# A minibinder at the strands and loops of a TY-Chap domain

The starting design was an 80-residue minibinder set against a bacterial TY-Chap N-terminal domain-containing protein. All structures and outcomes here are a structural model's predictions, plausible but not verified by experiment.

Target sequence: MTWDEFRDRLQATLRELPDRSYLIVSAPEGGGYVQFAAAPDQLAAEASGPEFVTGAAEHAADDAVMLAAGWTPPSRPAPNWSRSLELPALTSEYAELAAHCVGALRDVLRVPAPDVLSYRAWREPETQPPGVTWPPERFDELDPGEDPLPLPGLGLPAAPTG

Starting design: MSNLRYVIEVEKPSGEKIKSELSPKKVIEYTSSSPRLLAVNDLSDEKVIDLAEAIVEEALEKGNTVIVRRKPAKEGDDAQ

Co-folded model of the target and the binder:
């Protein structure tokens, strides 16, 4: 699979993620990842920070590339590179997010090809958030979640469940 | 296999609550409507503690109330 094909597949998959879904796309052996959390008003995206990548010192000069691409830099309480997409979003905005994620994987993390990537995804069960009161009838239609969440449109193998 | 597990609750002055769970084996999640951090599995105990401290320090610097609970691993995980 080419990086252009992977980008198109990622874009389509991100657009269709259900609320409360989580997706991790990772290279083997501490090679890095991009990951996503879907919420009603935003899609949060992260790229692995230096504490989570083998050989991170070899990539230190690439911080400028990540900053120029608009990623928020890692910090101690948030150790990954991050960005978000406000929802609802345009198709072109999903395309830009996918392109930035490919840039992080290919150009910064030096992932050699999409063929080495695998994914893990799940959807959390719907529960009452802290400090929020729901009417009783809302509980009749709780979403039970889904783990694993199959995402065949990615064209990647699912990682083994732990 | 560590049984280290923290639950951190941050309450903003508005009354909004944000919950995080941290363990070596667990992806760190916000349980609120505003997801912020996903960590991969297999963190060392030292890394989990350092991250927990950083979250608490940031929350207190922002003027939030923080409750930290050390919890055992979920039932069935420890064969207890």
């Amino acid at each position: 699979m080419t990086w252009d094909e992977f980008r198109d597949r990622l874009q389509a998959t991100l657009r269709e993620l259900p609320d409360r879904s989580y997706l991790i796309v990772s290279a083997p052996e501490g090679g890095g990842y991009v990951q996503f959390a879907a919420a009603p008003d935003q899609l949060a995206a992260e790229a692995s920070g230096p504490e989570f990548v083998t050989g991170a010192a070899e990539h230190a000069a690439d911080d400028a590339v990540m900053l120029a691409a608009g990623w928020t830099p890692p910090s101690r309480p948030a150790p990954n590179w991050s960005r978000s997409l406000e929802l609802p979003a345009l198709t072109s905005e999903y395309a830009e997010l996918a392109a930035h994620c490919v840039g992080a994987l290919r150009d910064v993390l030096r992932v050699p090809a999409p063929d080495v990537l695998s994914y893990r995804a799940w959807r959390e069960p719907e529960t009452q958030p802290p400090g929020v009161t729901w009417p009783p009838e809302r509980f009749d239609e709780l979403d039970p979640g889904e783990d694993p969440l199959p995402l065949p449109g990615l064209g990647l193998p699912a990682a083994p469940t732990g | 296999m560590s049984n280290l597990r923290y639950v951190i609750e941050v309450e903003k002055p508005s009354g909004e609550k944000i919950k995080s769970e941290l363990s070596p084996k667990k992806v760190i999640e916000y349980t609120s409507s505003s997801p912020r951090l996903l960590a991969v599995n297999d963190l060392s105990d030292e890394k989990v503690i350092d991250l927990a401290e950083a979250i608490v320090e940031e929350a207190l610097e922002k003027g939030n109330t923080v409750i930290v609970r050390r919890k055992p691993a979920k039932e069935g995980d420890d064969a207890q």

The binder's helix lay along the target loop carrying Arg76, Pro77 and Pro79, with acidic residues pairing with the arginine and nonpolar ones covering the prolines. In the preceding binder loop, Leu38 made a backbone hydrogen bond to target Asn80, while Val40 and Leu43 met target Phe52.

Each candidate was compared with the parent sequence, the best design up to that point.

## The target's strands and aromatic patch

The first candidate changed lysine 19 to valine and proline 35 to arginine, and was predicted to bind better. On the binder's fourth strand, Pro35 had touched only target Ala39. Arg35 kept that contact, lay against target Arg20 and Tyr22, formed a salt bridge with Asp19 and hydrogen-bonded to the Ala38 backbone. Binder Val19, on the second strand, reached target Pro130. Arginine's length and charge seemed well suited here, though neither replacement was tested alone. Both were carried forward.

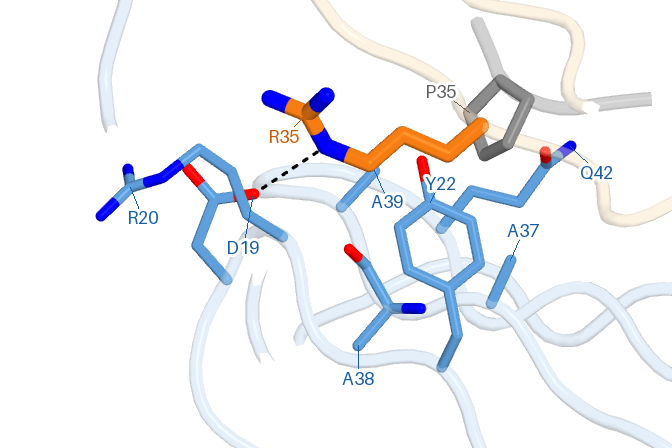
Proline 35 to arginine, with the old side chain gray, the new one orange, and target residues including Asp19, Arg20 and Tyr22 blue. Dashes in these pictures mark polar contacts in a single prediction; the text counts only contacts that most of the models share.

Changing valine 40 to proline and asparagine 41 to proline ranked higher. Binder position 40 moved from target Ile24 to Tyr33 and Phe52, and Pro41 took over Ile24, whereas Asn41 had only grazed Tyr33. Proline rings fit well against aromatic faces and may also have stiffened this binder loop. This became the parent sequence.

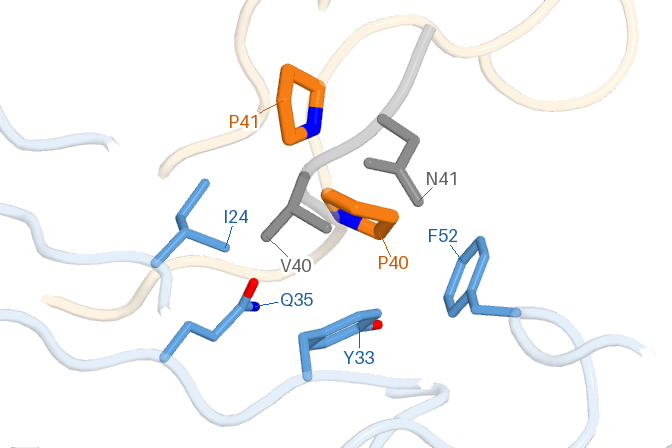
Valine 40 to proline and asparagine 41 to proline, beside target Ile24, Tyr33 and Phe52.

With lysine 26 to tyrosine and arginine 36 to tyrosine, predicted binding was much weaker. These binder strand positions lost their salt bridges to target Glu124 and Glu46, respectively. Tyr36 hydrogen-bonded to target Gln42 and touched Ala44, apparently a poor exchange for the charge pairs. Neither replacement was kept.

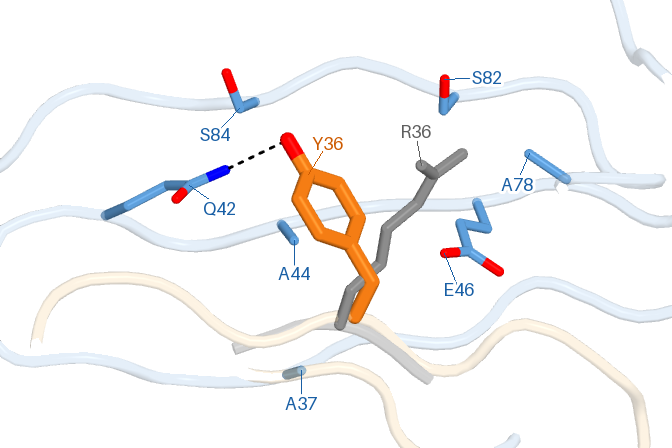
Arginine 36 to tyrosine, near target Gln42, Ala44 and Glu46.

Threonine 31 to leucine with arginine 36 to asparagine ranked far lower and was dropped. The model could not place this binder reliably, so its new contacts were unknown. Binder loop residue Thr31 had only brushed target Pro130, making loss of the bridge to target Glu46 the likelier cause.

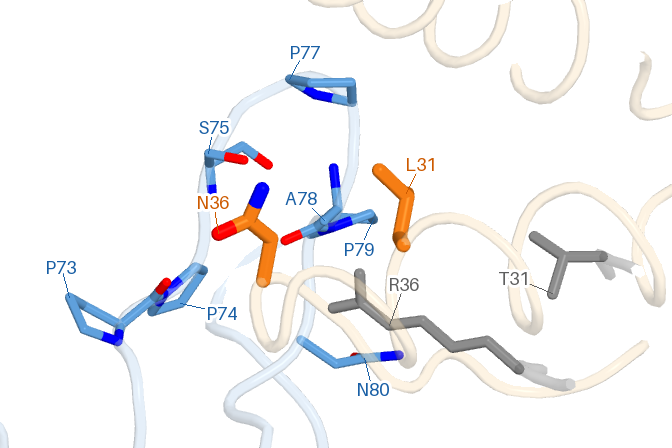
Arginine 36 to asparagine and threonine 31 to leucine, overlaid on the parent's pose, with target Pro77, Pro79 and Asn80.

Arginine 36 to isoleucine and isoleucine 55 to arginine were together predicted to destabilize the complex. On the binder helix, Arg55 still touched target Pro77 and added a hydrogen bond to its backbone. Binder Ile36, shorter and uncharged, scarcely reached target Glu46, again suggesting that this salt bridge mattered. The parent sequence stayed.

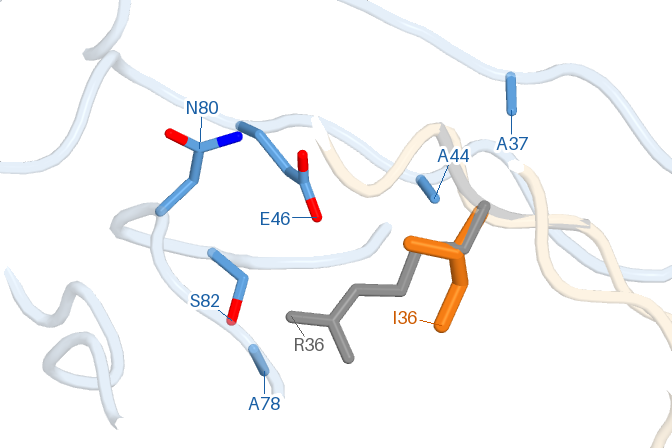
Arginine 36 to isoleucine, with target Ala37, Ala44 and Glu46.

Lysine 26 to isoleucine plus alanine 39 to glycine left predicted binding about the same and was not adopted. Binder Ile26 stayed against target Trp122 without the Glu124 bridge, and Gly39 largely gave up alanine's contact with target Phe52. Binder Arg35 traded its bridge to target Asp19 for a hydrogen bond to Tyr22. These losses appeared either minor or compensated.

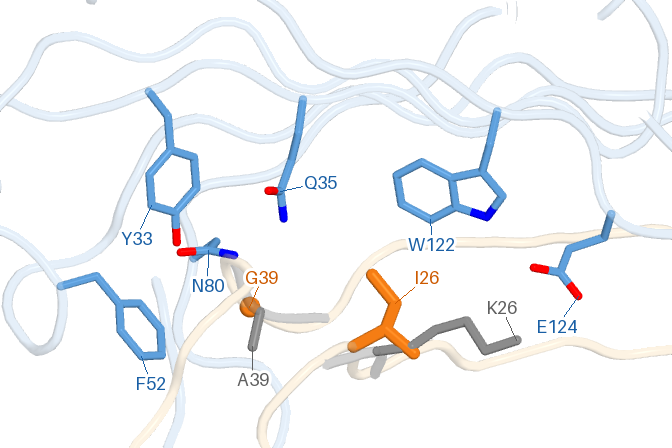
Alanine 39 to glycine and lysine 26 to isoleucine, with target Phe52, Trp122 and Glu124.

## The proline-rich loop and the strand pairing

The candidate with alanine 39 to leucine and leucine 51 to alanine was predicted to bind far worse and was set aside. Binder Leu39 kept target Phe52 and added Pro79, but Ala51 lost leucine's hold on target Pro77 and Pro79. Binder Leu43, Ala54 and Ile55 also lost contacts. Less bulk on the helix, more in the loop, or both may have unseated this face.

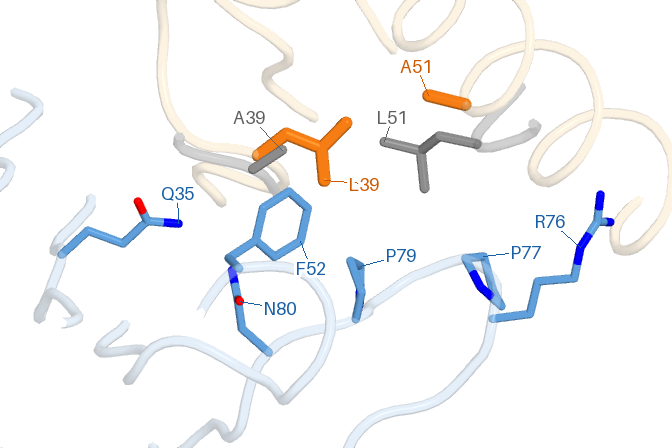
Alanine 39 to leucine and leucine 51 to alanine, near target Phe52, Pro77 and Pro79.

Arginine 36 to glutamate with leucine 37 to glutamate ranked far lower, and neither was retained. No dependable placement emerged. In the parent sequence, Leu37 sat among target Tyr22, Ile24 and Trp122 and made a backbone hydrogen bond to Gln35. Burying a charge there was probably costly, as was pointing binder Glu36 toward target Glu46.

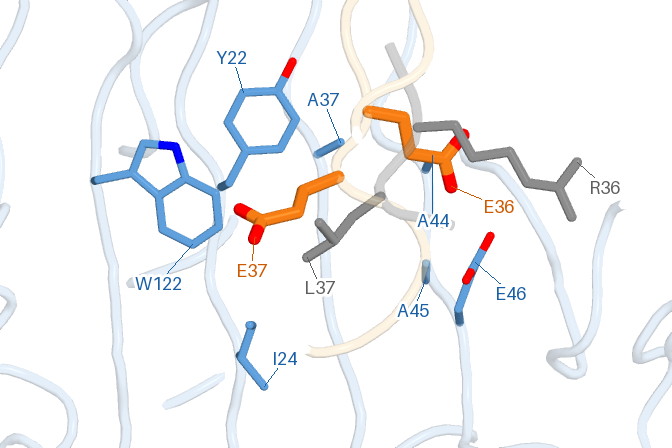
Leucine 37 to glutamate and arginine 36 to glutamate, overlaid on the parent's pose, with target Tyr22, Ile24, Glu46 and Trp122.

Predicted binding was weaker after changing lysine 26 to tyrosine and alanine 54 to tyrosine, so the pair was dropped. Binder Tyr26 lost the bridge to target Glu124, but the Ile26 candidate had tolerated that. Binder Tyr54 still met target Arg76 and Pro77, while its helix neighbours Leu51 and Ile55 left Pro77 and Glu57 lost its Arg76 bridge. The large ring may have crowded them away.

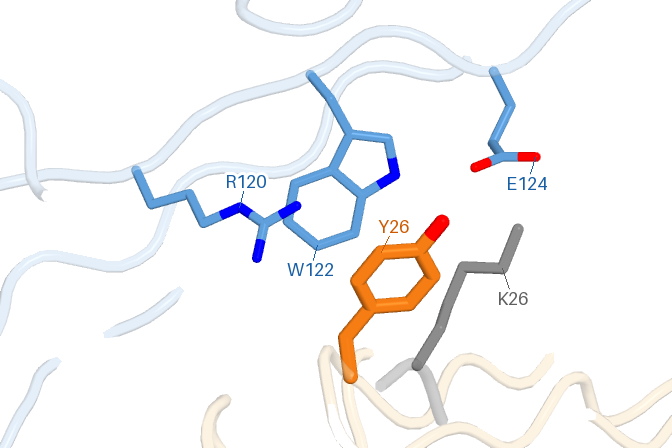
Lysine 26 to tyrosine, beside target Arg120, Trp122 and Glu124.

Leucine 51 to glutamate and glutamate 58 to phenylalanine were predicted to destabilize the complex greatly and were discarded. Both original helix residues had rested on target Pro77, and the candidate's placement was too uncertain to interpret. A carboxylate at binder position 51 would plausibly suit the target's proline rings poorly.

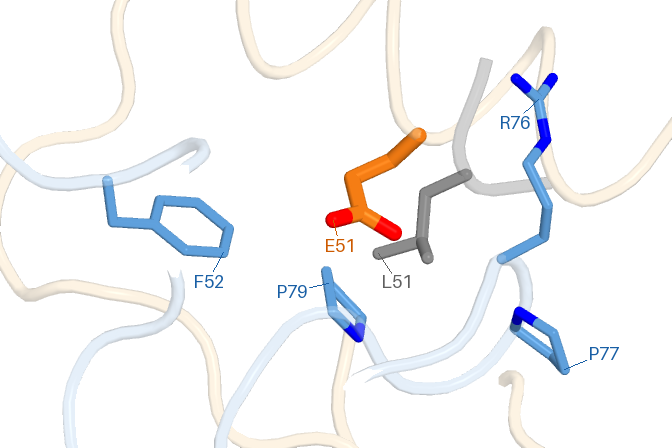
Leucine 51 to glutamate, with target Phe52, Arg76, Pro77 and Pro79.

Isoleucine 28 to glutamine with arginine 35 to phenylalanine ranked far below the parent sequence, which stood. On the binder's third strand, Gln28 lost isoleucine's contacts with target Tyr22 and Glu124. Binder Phe35 merely grazed target Gln42, abandoning arginine's network around Asp19. The links from binder Arg36 to target Glu46 and from the Leu37 backbone to target Gln35 also went, suggesting that the strand had shifted.

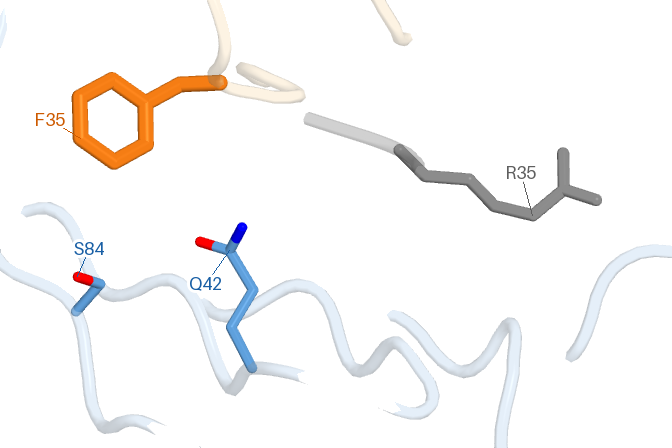
Arginine 35 to phenylalanine, with the parent overlaid on the new pose, near target Gln42 and Ser84.

## The rim and the surface around Trp122

Arginine 5 to histidine and lysine 47 to glutamine were predicted to stabilize the complex. Binder position 5 made no lasting target contact either way, and on the helix Gln47 gave up lysine's salt bridge to target Glu51. Binder Ser34 and Pro41 gained target Gln42 and Trp122, respectively, and binder Glu21 no longer sat near the like-charged target Glu124, but binder Val19 and Lys26 lost packing. The contacts did not clearly explain the gain. Both replacements entered the parent sequence.

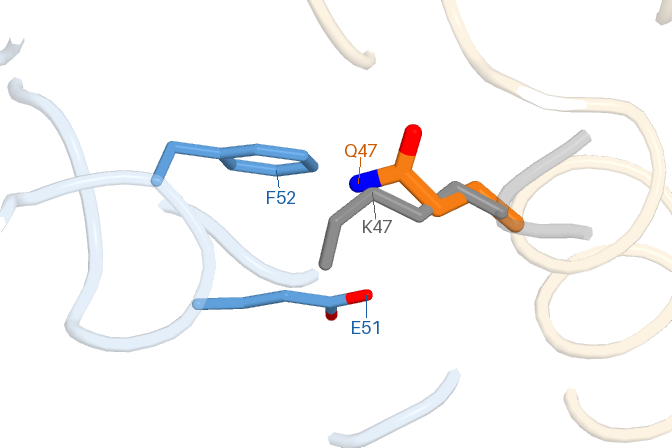
Lysine 47 to glutamine, beside target Glu51 and Phe52.

A candidate combining serine 33 to threonine and alanine 39 to glycine was predicted to bind worse and was not kept. Binder Thr33 loosened serine's contact with target Asp41. Binder Gly39 left target Phe52 and made a backbone hydrogen bond to Gln35, while binder Leu37 lost its own. Gly39 had been tolerated earlier, which hinted at threonine, although the parent sequence had since changed.

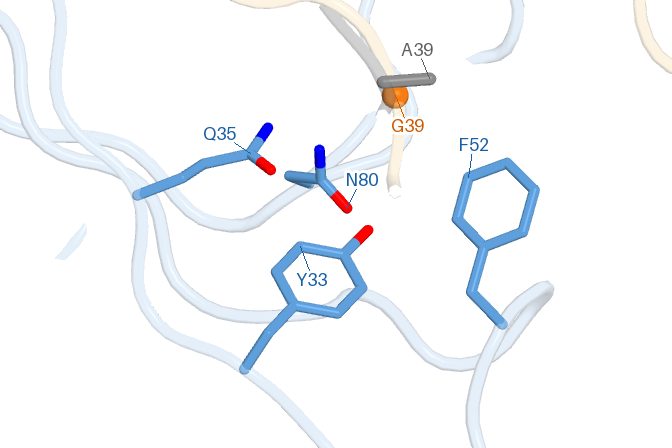
Alanine 39 to glycine, among target Tyr33, Gln35, Phe52 and Asn80.

Proline 40 to tryptophan with glutamate 57 to aspartate gave much weaker predicted binding and was rejected. Binder Asp57 preserved the bridge to target Arg76. Binder Trp40 met target Ile24 instead of Tyr33, and its neighbours Ala39 and Pro41 lost target Phe52 and Trp122, respectively. The bulky indole probably distorted the loop.

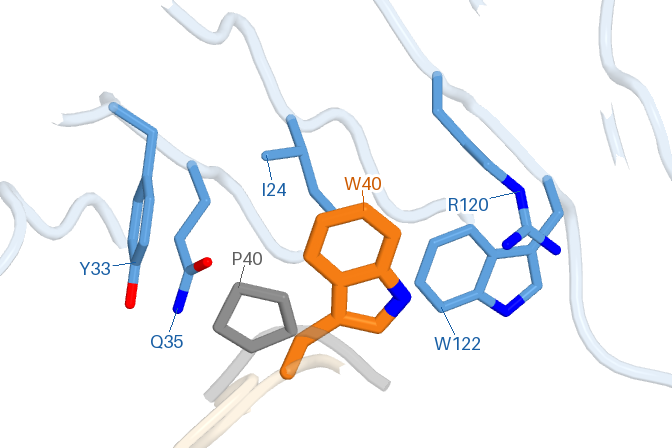
Proline 40 to tryptophan, with target Ile24, Tyr33 and Trp122.

Changing leucine 37 to isoleucine and alanine 54 to leucine ranked far lower, leaving the parent sequence in place. Binder Ile37 kept most of leucine's partners but missed target Trp122, as did binder Pro41, and binder Leu38 lost its backbone bond to target Asn80. Binder Leu54 touched the same residues as alanine had. Either branching near the strand backbone or added bulk on the helix could have been responsible.

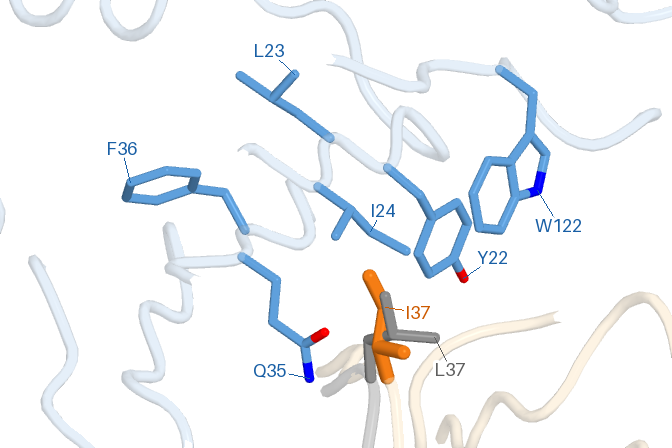
Leucine 37 to isoleucine, among target Tyr22, Ile24, Gln35 and Trp122.

## The whole interface

The best design carried His5, Val19, Arg35, Pro40, Pro41 and Gln47. It ranked far higher than the start, and its interface was predicted with confidence.

Final design: MSNLHYVIEVEKPSGEKIVSELSPKKVIEYTSSSRRLLAPPDLSDEQVIDLAEAIVEEALEKGNTVIVRRKPAKEGDDAQ

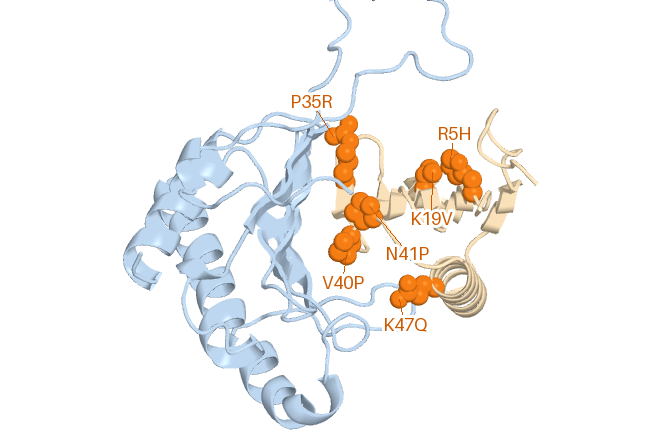
The final complex, with the target pale blue, the binder pale orange and side chains that differ from the start as orange spheres.

Because replacements came in pairs, single-position preferences remained inferences. The predictions favored a binder strand with arginines at 35 and 36, facing target Asp19 and Glu46, and leucine at 37 among target Tyr22, Ile24 and Trp122. They favored prolines at binder 40 and 41 against the target's aromatic and aliphatic surface. On the binder helix, they favored nonpolar Leu51 and Ile55 and a small Ala54 over target Pro77, with Glu57 paired to target Arg76. They disfavored removing either strand arginine, placing acids at binder 37 or 51, shrinking Leu51, and adding bulk at binder 40 or 54.